# Editing a nanobody against a Mycenaceae cyanovirin-N domain protein

The target, a cyanovirin-N domain-containing protein from Mycenaceae: MSFSSSSQNYRLVGTILHAQCHDRHGNLHNAELDLNHLLGNNDGHFDISGRHFHESSGICGLNGTLLVATLRRGDGSFRDALIDLNEFVGNDNGRLVRA

The starting nanobody: QVQLQESGGGLVQPGGSLRLSCAASGFTFSSYDMYWVRQAPEKGLEWVSTIGDDGILTYYKDSVKGRFTVSRDNAKNTLYLQMNSLKPEDAAQYYCAKIRPLFYYLNGNNGNILYRGQGTQVTVSS

Predicted complex (target, then binder):
């Protein structure tokens, strides 16, 4: 289940995703998830099997569930990249988790 | 200026197919990754597919893998999305998209991160 269908007010502060997530009883909990621990940079593309994308990135932005950043490639140049958080972030009883 | 124009939407039955096109101008199309995104009523913008600038690297949202195929023709500045085995949950306004220059986020603006066109409506009904 994607986190956005059971969560609201999601926003990015630095690399940390903030949201209000419903628990199994319908109560809202404030939740945070540091995306830098979940995403890597593979030659200018986001990599959900990696970590620490921000160590080789520039600016990050979030629109809804769409995360964009500039990511450094192996040749030192930068490319803009996009990933949808719903593809790998979930809500587990009011907590943001890797899905 | 960046211009994107989607076409090819319409009404189909479940299991049907549509081919979307996106005409691009105002930038060097072959230098940029391109995206398909969609938006259903009262929902946020949802990523569907990514295609790399040379047309080789492709990614798909899990729920469309095996049913949708993204492609591009850099000589014609055109992006395509072939949609097969359409389901009611695929109904949405579909947009082709290009990421805006990210330096616009330096002043804390988390607004519109994409250039996109007017979109083309896909409706799936029995």
């Amino acid at each position: 289940m994607s986190f956005s269908s059971s969560s609201q007010n999601y926003r990015l502060v630095g690399t940390i995703l903030h949201a209000q997530c419903h628990d199994r009883h319908g109560n809202l909990h404030n939740a945070e998830l540091d995306l830098n621990h979940l995403l890597g940079n593979n030659d200018g593309h986001f990599d959900i099997s990696g970590r620490h994308f921000h160590e080789s990135s520039g600016i990050c932005g979030l629109n809804g569930t769409l995360l964009v950043a500039t990511l450094r490639r192996g040749d030192g140049s930068f490319r803009d990249a996009l990933i949808d958080l719903n593809e790998f972030v979930g809500n587990d009883n009011g907590r943001l988790v890797r899905a | 200026q960046v211009q994107l124009q989607e076409s090819g939407g319409g009404l189909v039955q479940p299991g049907g197919s549509l081919r979307l096109s996106c005409a691009a101008s105002g930038f060097t199309f072959s230098s940029y990754d391109m995206y398909w995104v969609r938006q259903a009523p009262e929902k946020g913008l949802e990523w569907v597919s990514t295609i790399g600038d040379d047309g080789i690297l492709t990614y798909y949202k899990d729920s469309v893998k095996g049913r949708f195929t993204v492609s591009r023709d850099n000589a014609k500045n055109t992006l395509y999305l072939q949609m097969n085995s359409l389901k009611p949950e695929d109904a949405a306004q579909y947009y082709c998209a290009k990421i805006r220059p990210l330096f616009y986020y330096l002043n804390g603006n988390n607004g519109n991160i994409l250039y996109r066109g007017q979109g083309t409506q896909v409706t799936v009904s029995s």

The site consists mostly of target strands. Binder CDR3 residues Ile99, Leu102 and Ile113 gather around target Val68, while binder Tyr35, Leu45 and Trp47 cover target Leu66 and Leu82. Salt bridges link binder Asp33 and Asp53 to target Arg79, and binder Lys61 to target Glu87. Numbering is sequential along each chain and follows no antibody scheme.

Every structure and outcome here is computed, and none comes from a binding measurement. Each mutant is built on and compared with the template, meaning the best design so far.

## The Val68 and Leu82 patch and its borders

The first mutant changes Asp53 to Glu and Ile99 to Trp, and scores far below the template. Binder Asp53 normally pairs with target Arg79, and Ile99 fits against target Val68, Asp80, Ala81 and Leu82. The mutant has no reliable pose to inspect. An indole may be too large for that spot, though the longer acid could also contribute.

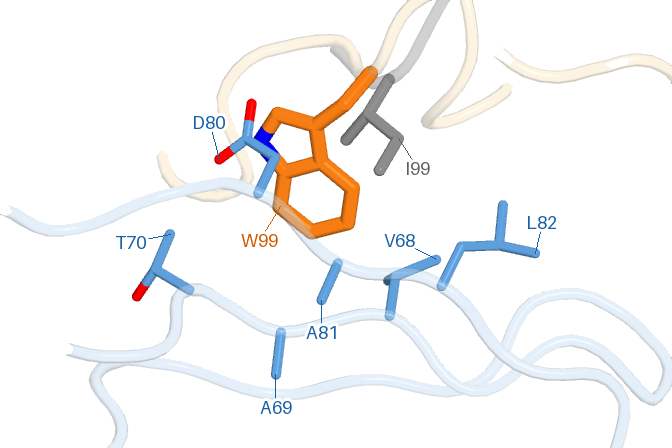
Binder Ile99 to Trp, with the old side chain gray, the new one orange, and target residues including Val68, Ala81 and Leu82 blue. Dashes in these pictures mark polar contacts in a single prediction; the text goes by what most predictions agree on, which may be fewer bonds.

Tyr35 to Trp with Asn110 to Asp underperforms badly in silico. In the template, Tyr35 rests on target Leu82 and Asn110 only grazes target Leu62 and Asn63. No convincing complex emerges, so crowding near Leu82 is only a plausible guess.

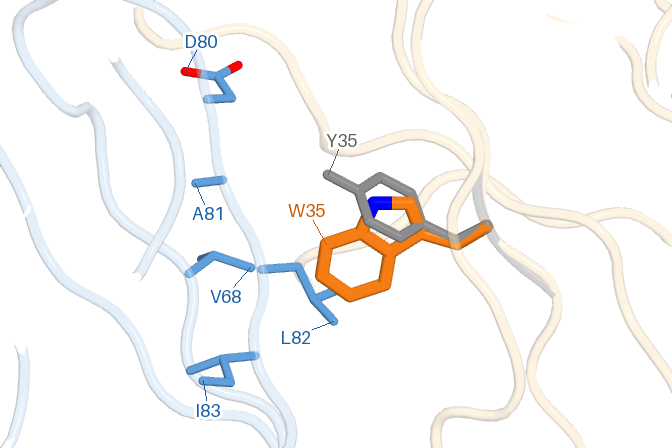
Binder Tyr35 to Trp, laid onto the template's pose near target Val68, Ala81 and Leu82.

Asn110 to Tyr, alone, scores level with the template. The ring lies against target Gly61, and the residue makes a backbone hydrogen bond to target Asn63. Binder Ser31 gains a backbone hydrogen bond to target Arg79, while Ile99 loses touch with target Val68. New contacts need not add up to a better design.

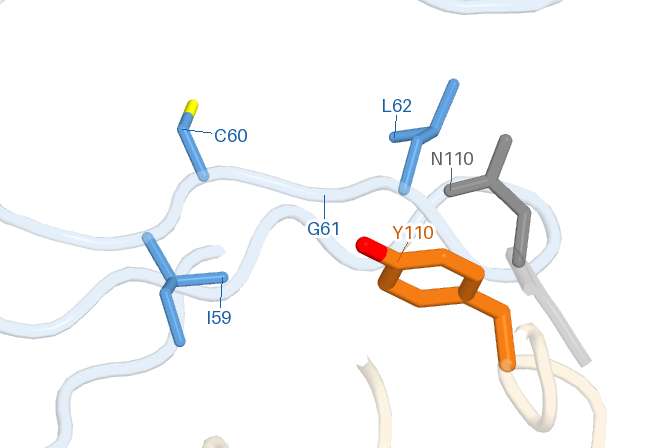
Binder Asn110 to Tyr beside target Ile59, Cys60, Gly61 and Leu62.

Leu114 to Arg is predicted to destabilize the complex severely. The leucine only brushes target Leu66 and Leu82, yet its replacement leaves no dependable pose. The likely problem is a long, charged side chain facing hydrophobic residues that cannot make up for its lost hydration.

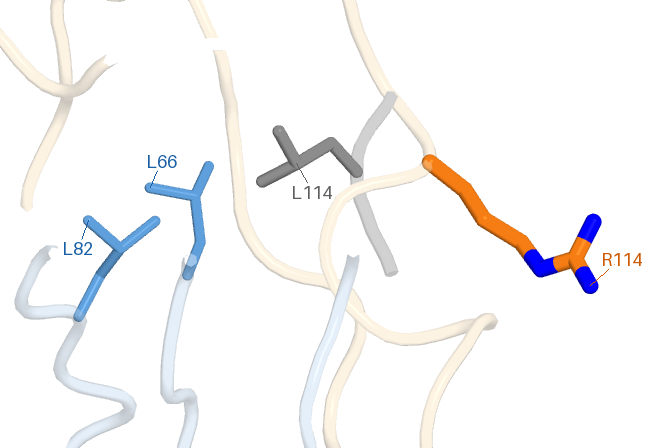
Binder Leu114 to Arg beside target Leu66 and Leu82.

With Tyr35 to Leu and Tyr105 to Pro, the mutant comes out far behind in the prediction. The original rings contact target Leu82 and, faintly, Ile59, respectively, and the mutant cannot be placed with confidence. Proline restricts the backbone and removes an amide hydrogen, so it may distort CDR3.

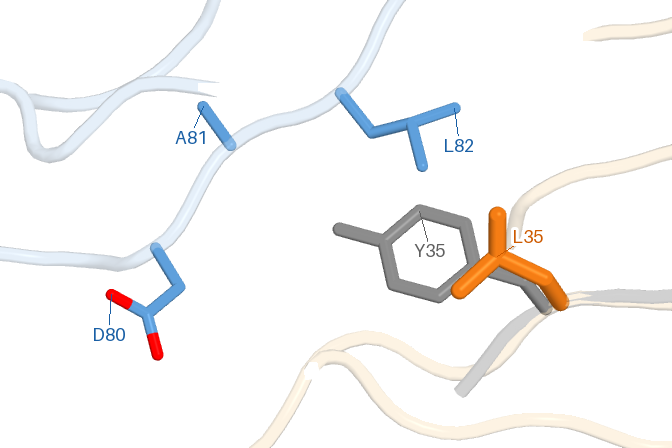
Binder Tyr35 to Leu near target Asp80, Ala81 and Leu82.

Pairing Tyr35 to Leu with Asn110 to Ser leaves the prediction about unchanged. Leu35 keeps the contact with target Leu82, Ser110 has no lasting partner, and binder Ile99 slips off target Val68. Since leucine is tolerated here, Pro105 becomes the likelier culprit in the previous mutant.

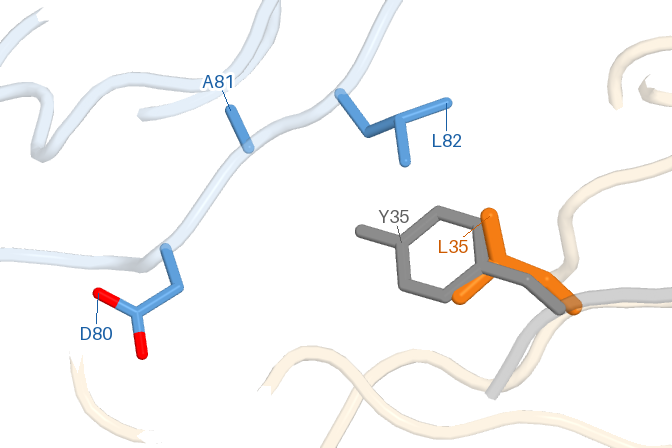
Target Asp80, Ala81 and Leu82 around the binder's Tyr35 to Leu edit.

Asp33 to Leu plus Ile113 to Met is predicted to diminish binding sharply. Leucine cannot reproduce the salt bridge to target Arg79, and flexible methionine replaces a branched side chain seated on target Asn63 and Val68. With no trustworthy pose, either edit could be responsible.

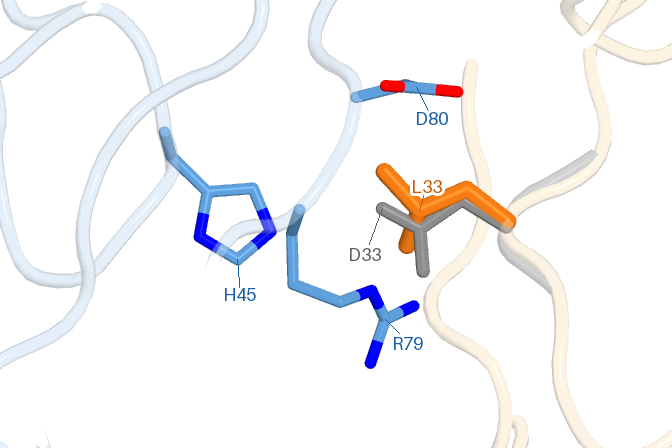
Binder Asp33 to Leu, laid onto the template's pose near target His45, Arg79 and Asp80.

Ile99 to Leu with Leu102 to Pro roughly ties with the template. Leu99 retains target Val68, Asp80, Ala81 and Leu82 as partners. Pro102 keeps target Thr70 but gives up Val68, Ala69 and Asp80, while binder Tyr105 gains a hydrogen bond to that aspartate, which may offset the loss.

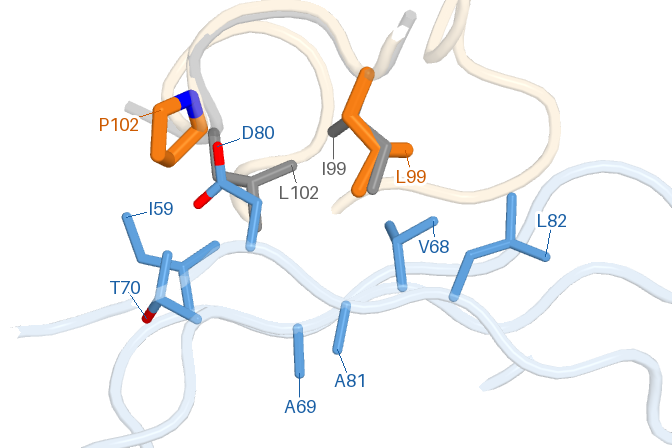
Binder Ile99 to Leu and Leu102 to Pro near target Val68, Thr70, Asp80 and Leu82.

At the same positions, Ile99 to Asn and Leu102 to Ile score far below the template. Both original residues lean on target Val68, and the mutant finds no credible pose. A polar amide probably suits this greasy patch poorly, although branching closer to the backbone at 102 may hurt too.

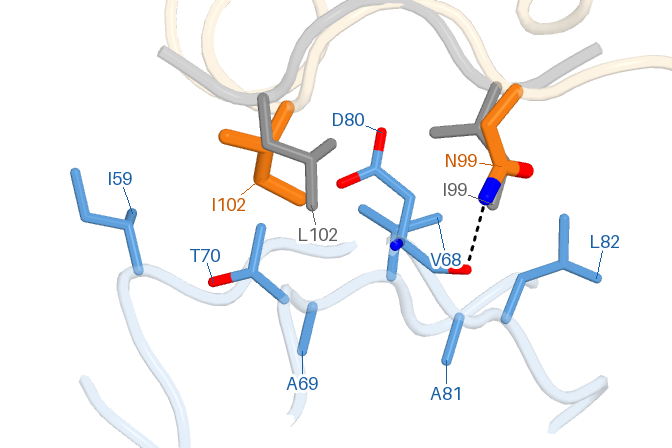
Binder Ile99 to Asn and Leu102 to Ile near target Val68, Thr70, Asp80 and Leu82.

## Around Asn63, Arg79 and His45

Ile113 to Leu outperforms the template in silico. Leucine keeps target Asn63 and Val68, extends to Gly61 and Leu62, and makes a backbone hydrogen bond to Asn63 as binder Gly111 loses its own. Moving the branch one carbon outward apparently lets a side chain of equal size fit the strand better. Leu113 joins the template.

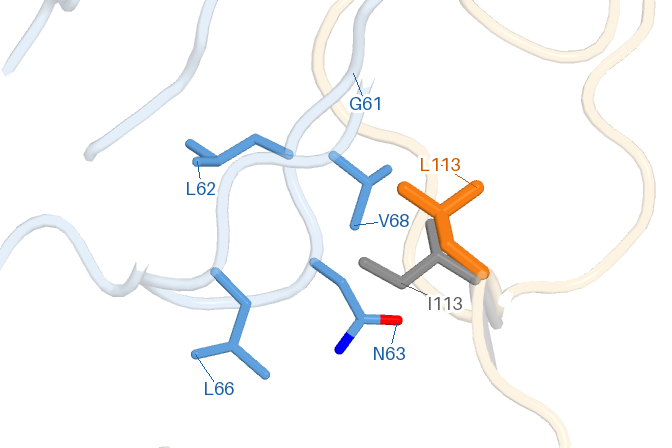
Binder Ile113 to Leu beside target Gly61, Leu62, Asn63 and Val68.

Asp33 to Ser and Asn110 to Leu together fall far behind in the prediction. Asn110 only skims target Leu62, whereas Asp33 pairs with target Arg79. No reliable pose results, but the earlier tolerance of tyrosine and serine at 110 points toward the missing charge.

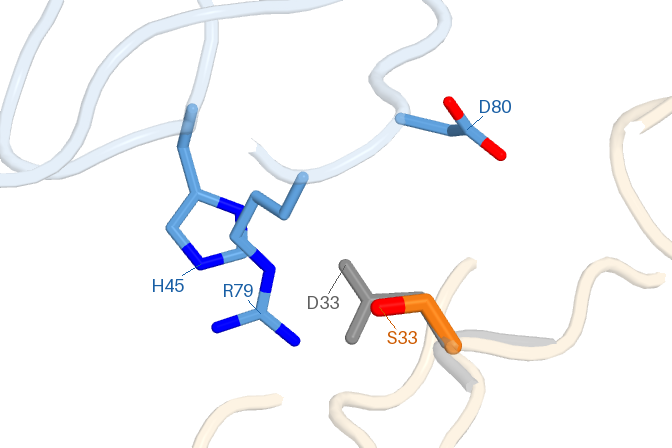
Binder Asp33 to Ser, laid onto the template's pose near target His45, Arg79 and Asp80.

The mutant carrying Asp53 to Tyr and Ile99 to Val scores below the template. Tyr53 lies against target Arg79 without a salt bridge, and Val99 trades target Ala81 for Leu82. Binder Tyr105, Gly108 and Asn109 pick up target Ile59, Leu62 and Leu12, respectively, while Leu113 loses its backbone hydrogen bond. The lost charge pairing or the smaller side chain at 99 may outweigh those gains.

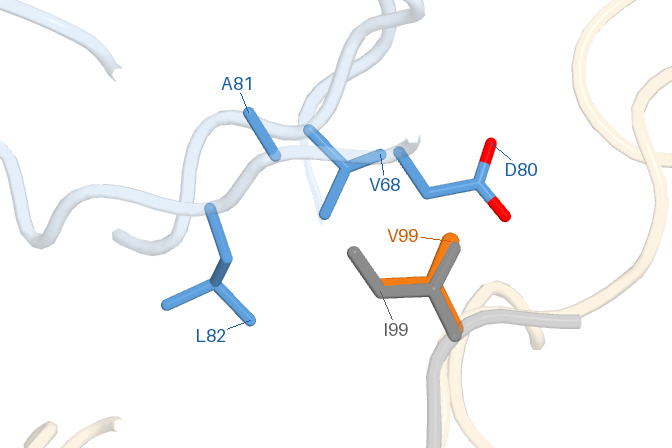
Binder Ile99 to Val among target Val68, Asp80, Ala81 and Leu82.

Asp33 to Thr with Leu102 to Ile is predicted to destabilize the complex greatly. The salt bridge to target Arg79 becomes a hydrogen bond. Where Leu102 spans target Ile59, Val68, Ala69 and Thr70, isoleucine hardly reaches Ile59. Both losses could matter, and this mutant cannot separate them.

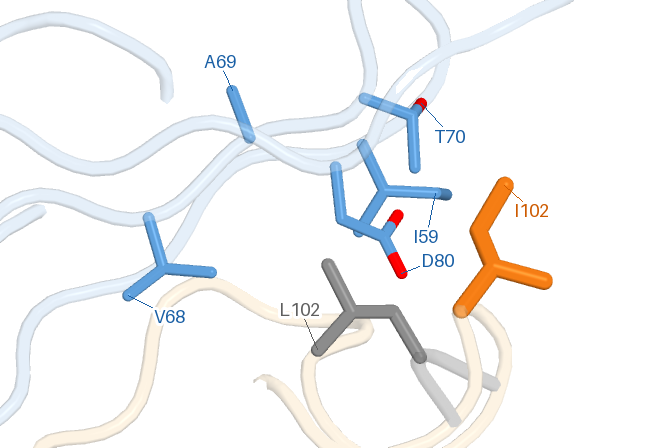
Binder Leu102 to Ile near target Ile59, Val68, Ala69 and Thr70.

Gly52 to Tyr with Asn112 to Asp comes out ahead in the prediction. Glycine has no steady partner, but tyrosine rests against target His45 and hydrogen bonds to it. Residue 112 stays in marginal contact with target Asn63. The ring is the more visible explanation, though neither edit is tested alone, and both enter the template.

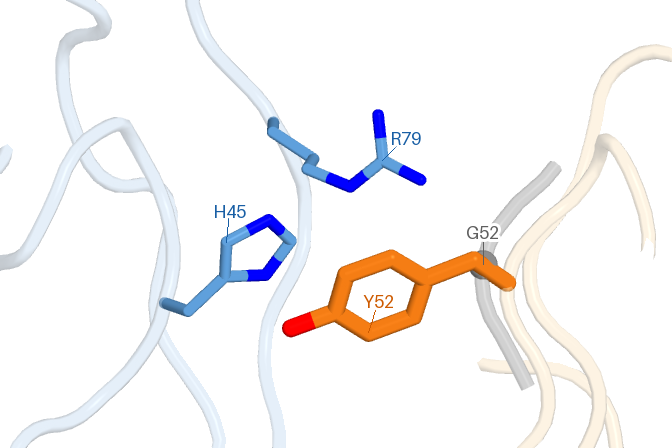
Binder Gly52 to Tyr beside target His45 and Arg79.

## CDR3, from the Gly14 loop to Leu82

Gly108 to Gln plus Leu114 to Ile makes little difference in silico. Glycine's faint contacts give way to packing against target Leu12 and Gly14, hydrogen bonds to the Gly14 and Cys60 backbones, and main-chain pairing with Leu62. Ile114 remains peripheral. Binder Asn109 engages target Arg11 and Leu12, and Gly111 shifts its backbone bond from target Leu62 to Asn63. However, binder Leu45 and Trp47 lose target Leu66 and Leu82, respectively, perhaps cancelling the gains.

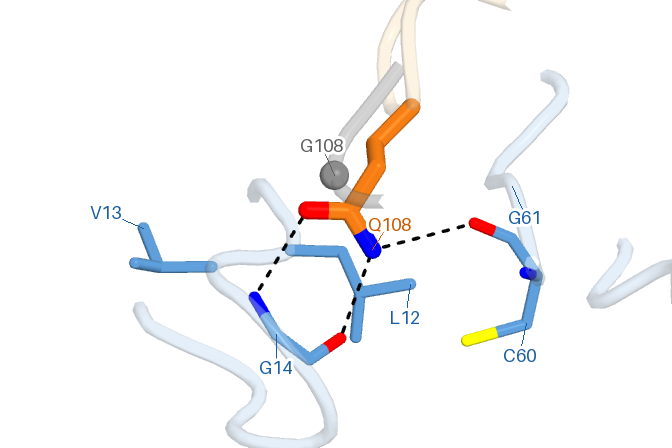
Binder Gly108 to Gln near target Leu12, Gly14 and Cys60.

Combining Gly108 to Gln with Gly111 to Asp is predicted to boost binding. Gln108 again bonds to the backbone of target Gly14, Cys60 and Leu62, and binder Asn109 again engages target Arg11 and Leu12, this time with no framework contacts lost. Asp111 gives up glycine's main-chain bond to target Leu62 and only grazes Asn63 and Gly64, so any benefit from it is not evident in its own contacts. The credit belongs to the pair, and both carry forward.

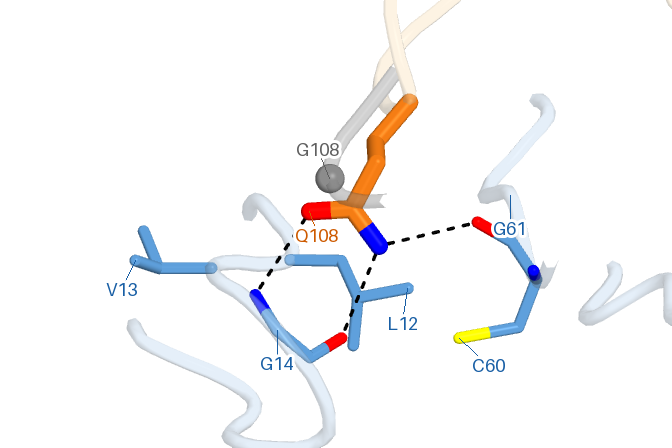
Target Leu12, Val13, Gly14, Cys60 and Gly61 around the binder's Gly108 to Gln edit.

Tyr52 to Asn with Ile99 to Lys underperforms heavily in silico. The edits remove the ring from target His45 and put a charge where isoleucine meets target Val68 and Leu82. Burying lysine there is probably costly, but no dependable pose is available to check.

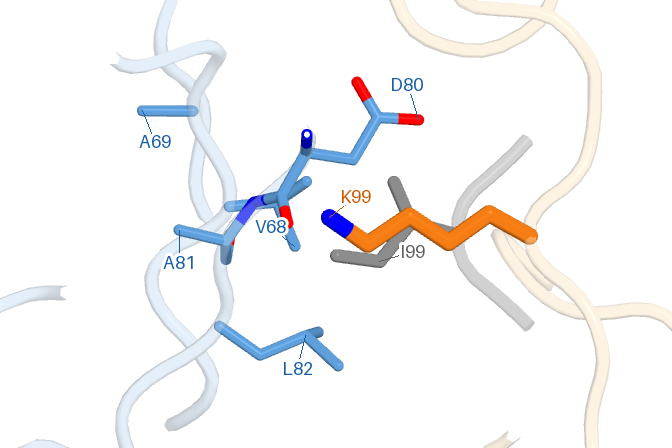
Binder Ile99 to Lys near target Val68, Asp80, Ala81 and Leu82.

Changing Tyr52 to Phe and Gln108 to Asp puts the mutant far behind in the prediction. Phe52 still touches target His45 but lacks the hydroxyl for a hydrogen bond. Asp108 holds no steady contact, plausibly because it is shorter and its side chain cannot donate hydrogen bonds to backbone carbonyls. Either loss may dominate.

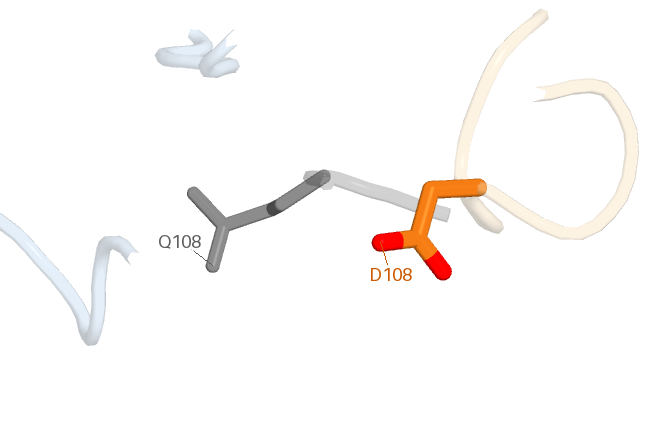
Binder Gln108 to Asp, with the old binder laid onto the new pose and no target residue near enough to draw.

Leu114 to Ile, alone, scores on a par with the template. Packing against target Leu82 loosens into light contact with Asn63, Leu66, Val68 and Leu82. Binder Leu113 regains its backbone bond to target Asn63, and binder Asp62 no longer sits near the like charge of target Glu87. These shifts seem to balance, and Leu114 stays.

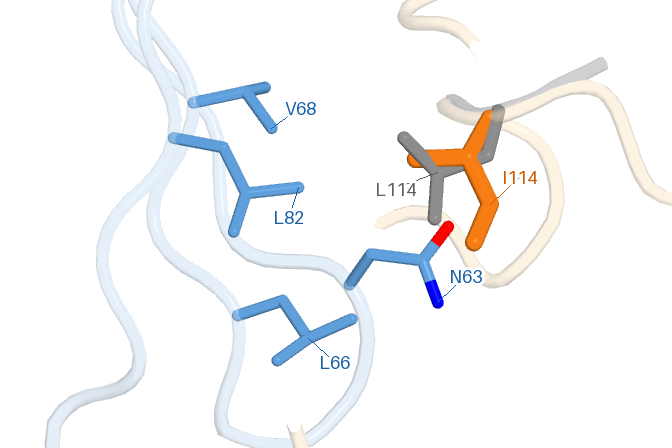
Binder Leu114 to Ile near target Asn63, Leu66, Val68 and Leu82.

## The whole interface

The best design overall: QVQLQESGGGLVQPGGSLRLSCAASGFTFSSYDMYWVRQAPEKGLEWVSTIYDDGILTYYKDSVKGRFTVSRDNAKNTLYLQMNSLKPEDAAQYYCAKIRPLFYYLNQNNDDLLYRGQGTQVTVSS

It carries Gly52 to Tyr, Gly108 to Gln, Gly111 to Asp, Asn112 to Asp and Ile113 to Leu. It scores far above the starting nanobody, and its interface is predicted with moderate confidence.

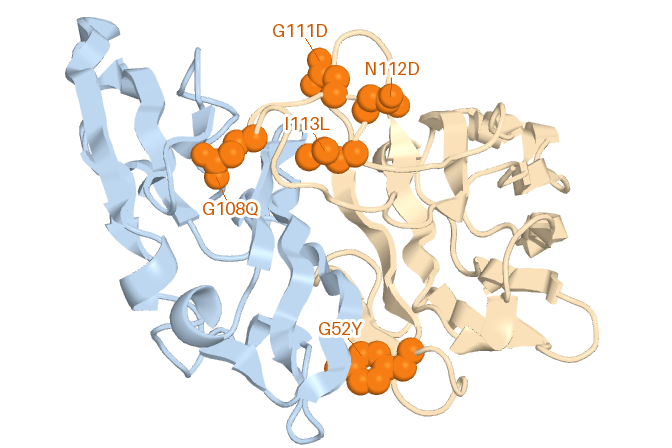
The final complex, with the target pale blue, the binder pale orange and side chains that differ from the start as orange spheres.

The predictions favor medium-sized aliphatic side chains over target Val68 and Leu82: isoleucine or leucine at binder position 99, leucine at 113, and leucine or isoleucine at 114. Binder Tyr35, Leu45, Trp47 and Leu102 complete this cover, with Leu35 and Pro102 tolerated in particular pairings.

Around that center, they favor matched polar partners. These are binder Asp33 and Asp53 for target Arg79, Tyr52 for target His45, and Gln108, accompanied by Asp111, for the target backbone at Gly14, Cys60 and Leu62. Binder Lys61 keeps its salt bridge to target Glu87, though it is never varied.

The clearest thing to avoid is arginine at 114. On the evidence of paired edits, the predictions also disfavor removing either acid facing Arg79, placing bulky, polar or charged residues at 99, and introducing Trp35, Ile102, Pro105 or the Phe52 and Asp108 combination.